# Fitting an antibody Fv to archaeal SRP19

The site on this archaeal signal recognition particle 19 kDa protein (SRP19) poses a mixed chemical problem. Arginines and lysines lie beside aromatic side chains, prolines and exposed backbone, much of it in loops. A binder has to complement charge and cover greasy surface without leaving buried polar groups unpaired.

Target sequence: MIPKSEGKVVVWPVYFDSRLPRSLGRKVPKSLAVENPRADEIAEVARELGLEPEIVRGKHYPSVWWEEYGGYVLVKKVAGKYQLLKLIAEKLVEKRRRSRE

Starting Fv: VH: QVQLQQSGAELVRPGTSVKVSCKASGYTFTFFNIQWIKQRPGQGLEWIGVIFLIDDDSDYNANFKGKATLTADKSSSIVYMQLSSLTSDDSAVYFCARISPASPFSLGYWGQGTTLTVSS VL: DVVMTQTPLSLPVSLGDQASISCSSSQSLLDSNGDNILHWYLQKPGQSPKLLIYKASNLDSGVPDRFSGSGSGTYFTLKISRVEAEDLGVYFCSQSLEDPLTFGGGTKLEIK

Predicted complex (target, then binder):
Amino acid sequence: MIPKSEGKVVVWPVYFDSRLPRSLGRKVPKSLAVENPRADEIAEVARELGLEPEIVRGKHYPSVWWEEYGGYVLVKKVAGKYQLLKLIAEKLVEKRRRSRE
Amino acid sequence: QVQLQQSGAELVRPGTSVKVSCKASGYTFTFFNIQWIKQRPGQGLEWIGVIFLIDDDSDYNANFKGKATLTADKSSSIVYMQLSSLTSDDSAVYFCARISPASPFSLGYWGQGTTLTVSS
Amino acid sequence: DVVMTQTPLSLPVSLGDQASISCSSSQSLLDSNGDNILHWYLQKPGQSPKLLIYKASNLDSGVPDRFSGSGSGTYFTLKISRVEAEDLGVYFCSQSLEDPLTFGGGTKLEIK
């Protein structure tokens, strides 16, 4: 059970994993997803967006418990959850594209 | 130990709605998504959608958008599937199912099925 | 949607026979890690489906080793080395690489 944090949204790296169908936890379209996302890079993106991220390490998303993503990220709830996920996803895809260059 | 117990058979009239339940036990309810599968007699299996209990979200097969609605009561560990505007094409056995972590990507746990008969 | 096609639709056998069931997909089921996201289920009369094989070739816990799965990409095979009475029923292949999850039409394994 993930404890509910006042004013915060739980962001699991699995939400952005292009390797998985939505039925296993991906929350964004594959075009806004990356392979094997990491909690640390999600936190970096969230920080750049001013979302005041906090990483909670040692946690696994249950439907894909075997995947090691480095935990989950708590972000400031400044919008609805999907809008926050879309903003994070767009920045994450951009970050990955630059890193490949 | 992991058990998905579904509600009993339903006999309903066309044009009405029905709500089928799936009670989960033997694990922490919010840790796993619950998926729903339709099986018409003599036909294959059709995926309806998934409810993400940890996230309070659902996703649907395009063929079932507007037909099926997935909800949950976390305090009782029950998932509900409501089917609306019923027709004879909705007559089927409906299963709830969950992945097994030991068998990644696959549906390792299934409810016993709920038979829905839509009759005029 | 990924279309799954099974053959044969009906497979009559005698107990002790070897059985082979084929499943093909309209697109590759190979994921970026090199895994084939293809599963096999058995549904006995009056029961819900039961997982037999996941990711093409891995036996689920408790499944006898007379069952085996093989194949890659778009073509997959389930084999039973010696059919027993408890193996009778309808076999479904399924993919979970892409949404919506899709299933083959089923193969009924039955006594001659």

Residues are numbered sequentially along each chain, not by an antibody scheme. All structures and binding effects here are computed; none is measured.

At the outset, CDR-H2 meets target Y15, R22, S23, K27 and Y61, CDR-H3 covers target L20, L24, W65 and W66, and CDR-L3 reaches target P21, R22 and K30. Each mutant is built on, and compared with, the best design so far, called the working design.

## Heavy-chain F31K and I54L

Combining heavy-chain F31K and I54L is expected to enhance affinity. In CDR-H1, the lysine trades the phenylalanine's contact with target M1 for one with P62. In CDR-H2, the leucine keeps target Y61 and P62 and touches W12 in place of I2. Its shape may suit this aromatic patch better, but the two effects cannot be separated. Both mutations enter the working design.

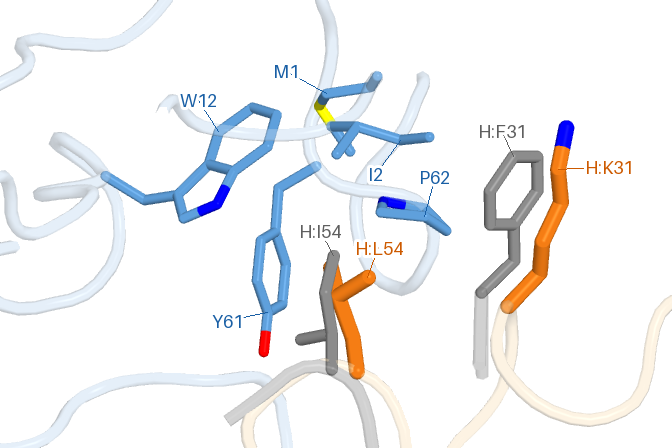
Heavy-chain F31K and I54L near target M1, I2, W12, Y61 and P62, with old side chains gray, new ones orange and target residues blue. The close-ups each come from a single predicted structure, whose polar contacts are dashed; the discussion ignores those that don't recur across predictions.

## Heavy-chain P101S and light-chain S32K

With heavy-chain P101S and light-chain S32K, the Fv underperforms in silico. The CDR-L1 lysine turns a glancing contact into a salt bridge with target E35. In CDR-H3, however, serine gives up the proline's packing on target W65, and heavy-chain F105 loses W66. An exposed ion pair may be poor compensation for that nonpolar contact. Neither mutation is kept.

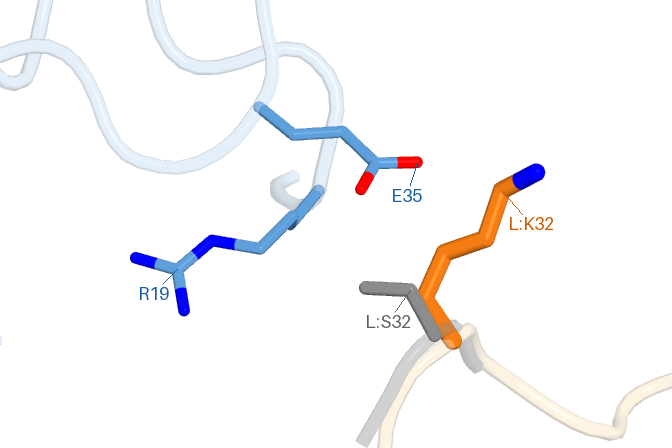
Light-chain S32K with target R19 and E35.

## Heavy-chain F52W

Heavy-chain F52W is expected to reduce affinity sharply and is discarded. The CDR-H2 phenylalanine lies against target S23 and G25, whereas the tryptophan mutant has no reliable binding geometry. Packing on such small residues brings a ring close to the backbone, probably leaving little room for an indole.

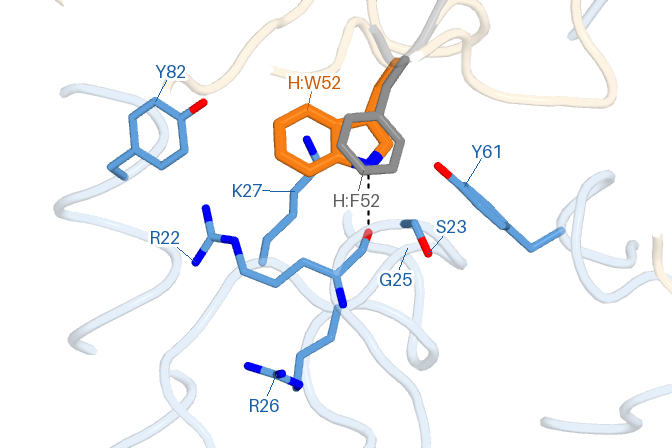
Heavy-chain F52W with target R22, S23, G25, K27 and Y61.

## Heavy-chain I99V and F105L

The CDR-H3 pair, heavy-chain I99V and F105L, underperforms in silico. Valine keeps target S63 and adds L24, and light-chain L101 picks up target P21. The new leucine holds target L24 and W66 but loses L20, suggesting that this patch prefers a broader side chain. The working design stands.

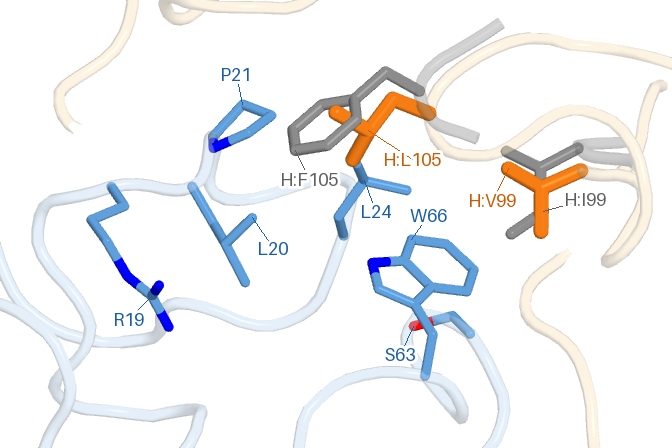
Heavy-chain I99V and F105L with target L20, P21, L24, S63 and W66.

## Heavy-chain K31D and light-chain L101F

Heavy-chain K31D with light-chain L101F leaves predicted affinity about the same. Aspartate touches target P62 as lysine does, so charge may matter little there. The CDR-L3 phenylalanine covers target P21, S23 and L24, where leucine only grazes S23. Meanwhile, heavy-chain N33 moves its hydrogen bond from the target's S23 backbone to S63, and heavy-chain F52 loses target G25. Gains and losses may cancel, and the pair is not adopted.

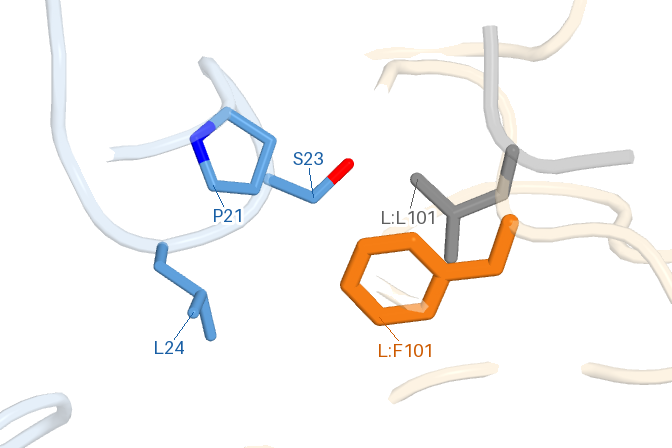
Light-chain L101F with target P21, S23 and L24.

## Heavy-chain D55M

On its own, heavy-chain D55M underperforms by a wide margin in silico. This CDR-H2 aspartate hydrogen-bonds to target Y15 and Y61 and forms a salt bridge with K27. Methionine cannot replace that polar network, which likely explains why the mutant cannot be placed with confidence. The aspartate stays.

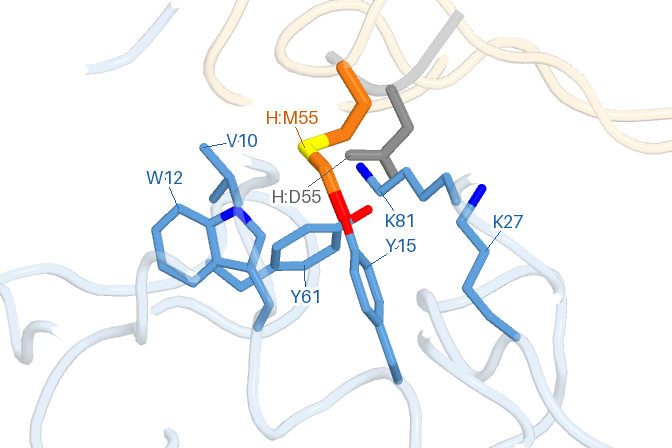
Heavy-chain D55M with target W12, Y15, K27 and Y61.

## Heavy-chain N33H and P104M

A large reduction in affinity is expected from heavy-chain N33H plus P104M. In the working design, the CDR-H1 asparagine bonds to the backbone of target S23, and the CDR-H3 proline rests on target W66. The mutant yields no dependable complex and is dropped. A bulkier hydrogen-bonding group or a looser loop could be responsible.

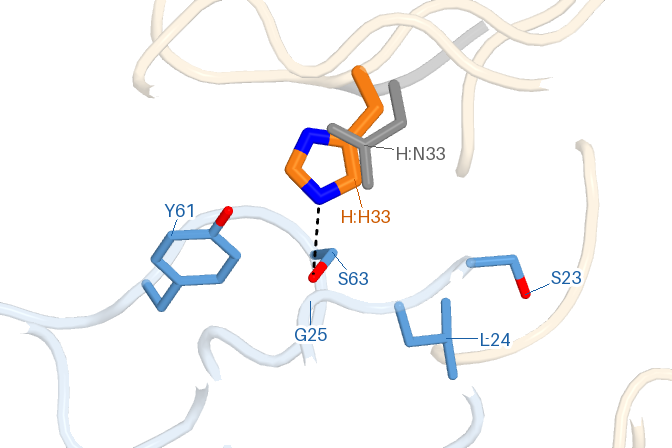
Heavy-chain N33H with target S23, L24, G25 and S63.

## Heavy-chain F52D and light-chain L101N

The mutant carrying heavy-chain F52D and light-chain L101N underperforms badly in silico. Polar groups replace the ring on target S23 and G25 and the leucine at the edge of S23, and the pose becomes uncertain. Removing nonpolar cover while burying a carboxylate is a plausible cause, though neither mutation is isolated. Both are rejected.

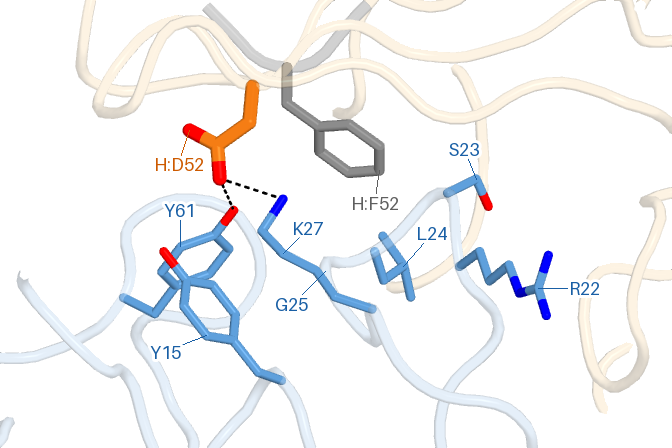
Heavy-chain F52D with target R22, S23, G25 and K27.

## Heavy-chain F105W

Heavy-chain F105W outperforms the working design in silico and is carried forward. The indole retains target L20 and L24 and adds P21, although W66 drops out of contact in this model. Light-chain S32 also settles against target R19. As the earlier leucine suggested, this hydrophobic patch seems to reward a broad ring.

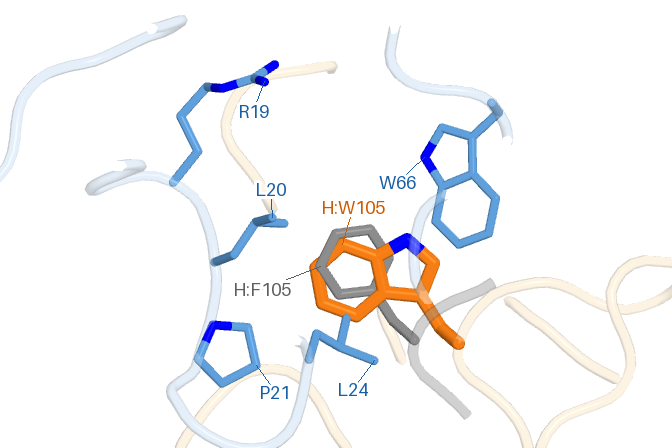
Heavy-chain F105W with target L20, P21, L24 and W66.

## Heavy-chain Q35Y and light-chain D31H

Together, heavy-chain Q35Y and light-chain D31H are expected to enhance affinity. Neither original residue, in CDR-H1 and CDR-L1 respectively, touches the target consistently. The tyrosine now packs against target S23 and hydrogen-bonds to its backbone, and the histidine does the same at R19. These gains apparently outweigh the loss of heavy-chain I99 on target S63 and light-chain S32 on R19. Both join the working design, their separate contributions unknown.

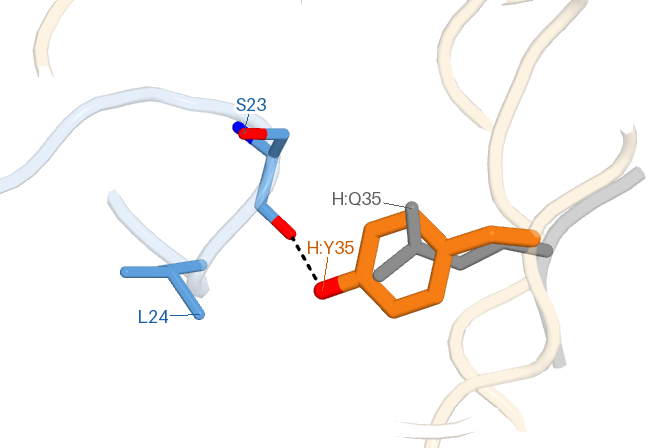
Heavy-chain Q35Y with target S23 and L24.

## Heavy-chain F52Y and light-chain S32P

Pairing heavy-chain F52Y with light-chain S32P is expected to reduce affinity greatly. The tyrosine bonds to the backbone of target R22 but no longer lies on S23 and G25, while the proline loses serine's faint contact with target R19. The added hydroxyl may displace the ring, or proline may distort CDR-L1. The pair is set aside.

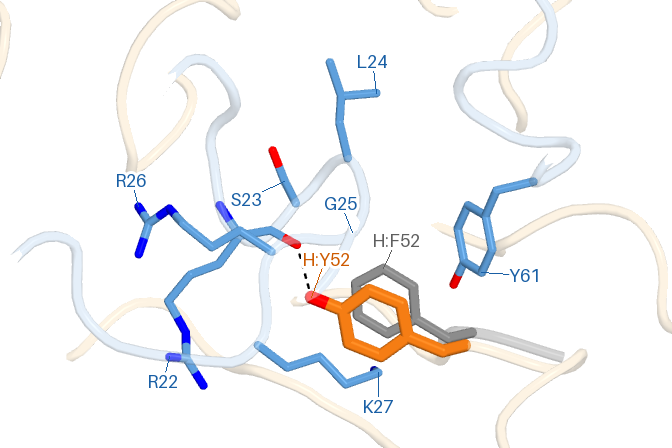
Heavy-chain F52Y with target R22, S23, G25 and K27.

## Heavy-chain L54T and light-chain H31Y

In silico, heavy-chain L54T with light-chain H31Y performs on a par with the working design, which is retained. Leucine here spans target I2, W12, Y61 and P62; threonine keeps only W12 and Y61. The tyrosine gives up histidine's backbone bond to target R19, but packs on R19 and L20 and hydrogen-bonds to E67. One change may offset the other.

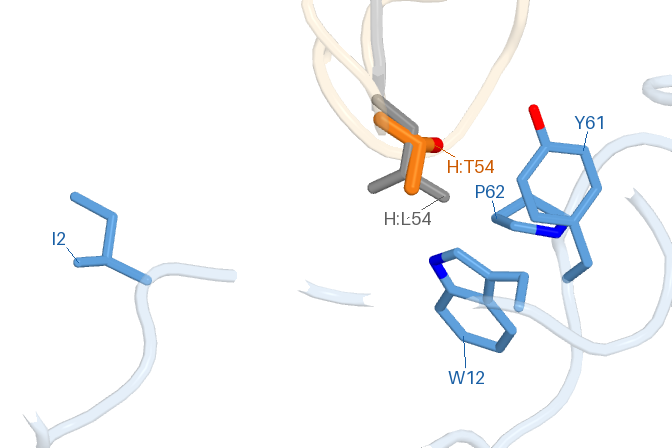
Heavy-chain L54T with target I2, W12, Y61 and P62.

## Light-chain S32W

Light-chain S32W underperforms in silico and is not kept. Tryptophan packs against target R19, which serine merely brushes. Indole and arginine often pair well, and the contacts do not explain this result.

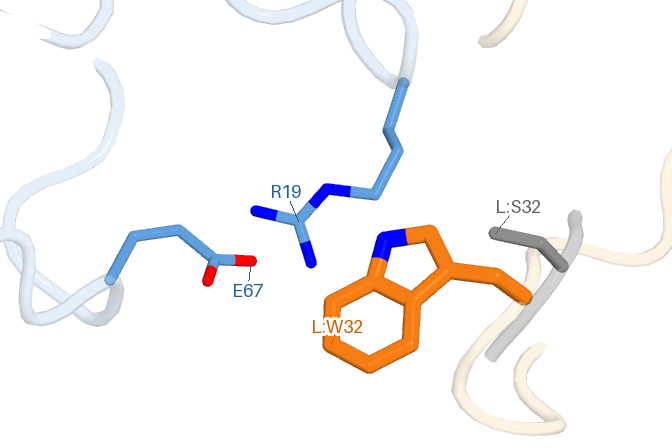
Light-chain S32W with target R19 and E67.

## Heavy-chain D55I and D57Y

Affinity is expected to fall steeply with heavy-chain D55I and D57Y. Both CDR-H2 salt bridges to target K27 are removed, along with the carboxylate that bonds to Y15 and Y61, and no credible pose emerges. As with methionine, a nonpolar substitute probably leaves these groups without a partner. Both aspartates remain.

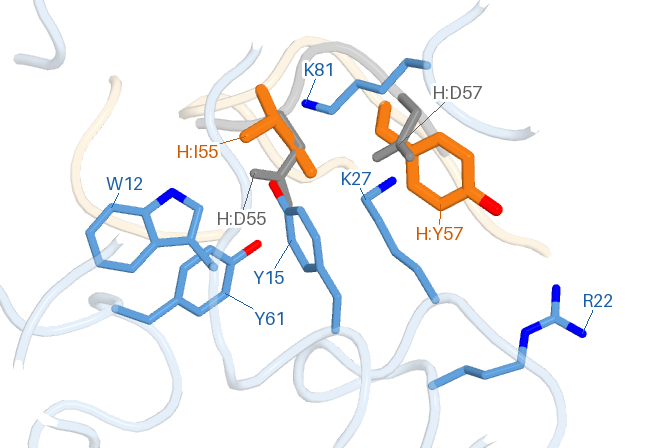
Heavy-chain D55I and D57Y with target Y15, R22, K27 and Y61.

## Heavy-chain F52T and I99Q

Heavy-chain F52T plus I99Q underperforms severely in silico. Threonine leaves target S23 and G25 and only skims K27 and Y61, while glutamine, like isoleucine, hardly reaches target L24 and S63. Heavy-chain W47, L54 and D55 lose packing on target S23, I2 and K27, respectively. The missing ring is the likelier cause, perhaps because it seats its neighbours. Neither mutation is adopted.

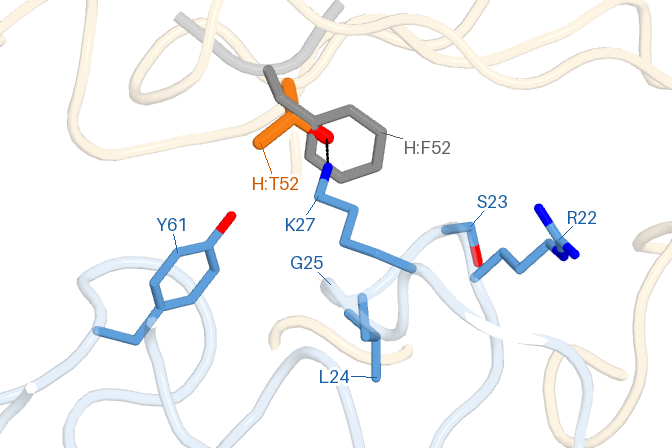
Heavy-chain F52T with target S23, G25, K27 and Y61.

## The resulting design

The best design carries heavy-chain F31K, Q35Y, I54L and F105W with light-chain D31H. It far outperforms the starting Fv in silico, although its predicted interface is only moderately confident.

Final Fv: VH: QVQLQQSGAELVRPGTSVKVSCKASGYTFTKFNIYWIKQRPGQGLEWIGVIFLLDDDSDYNANFKGKATLTADKSSSIVYMQLSSLTSDDSAVYFCARISPASPWSLGYWGQGTTLTVSS VL: DVVMTQTPLSLPVSLGDQASISCSSSQSLLHSNGDNILHWYLQKPGQSPKLLIYKASNLDSGVPDRFSGSGSGTYFTLKISRVEAEDLGVYFCSQSLEDPLTFGGGTKLEIK

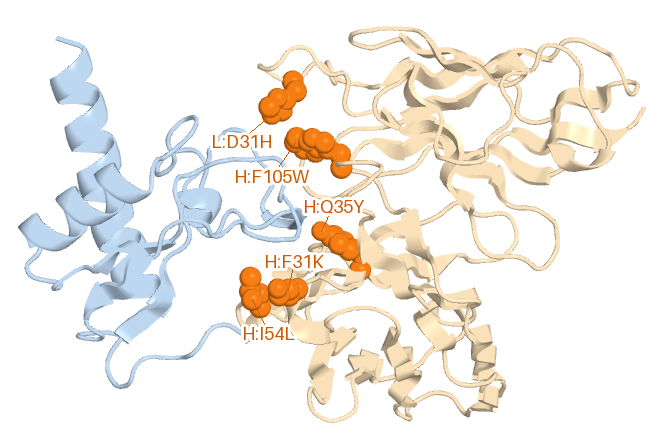
The final complex, with the target pale blue, the binder pale orange and side chains that differ from the start as orange spheres.

## What this target wants

The predictions favor an acidic anchor beside a closely fitted ring. Heavy-chain D55 engages target Y15, K27 and Y61, supported by salt bridges from heavy-chain D57 to K27, heavy-chain D59 to R22 and light-chain E98 to K30. Heavy-chain F52 covers target S23 and G25, and every mutant replacing it fares far worse, although only tryptophan is tested alone.

Around this core, the models favor heavy-chain W105 over target L20, P21 and L24, and retain heavy-chain P101 and P104 against target W65 and W66. Heavy-chain Y35 and light-chain H31, favored as a pair, combine packing with bonds to the target backbone. Heavy-chain positions 31 and 54 appear more tolerant.

The predictions argue against nonpolar replacements for heavy-chain D55, changes in size or polarity at heavy-chain F52, and bulk at light-chain S32. An added contact does not in itself improve predicted affinity, particularly when it costs packing elsewhere.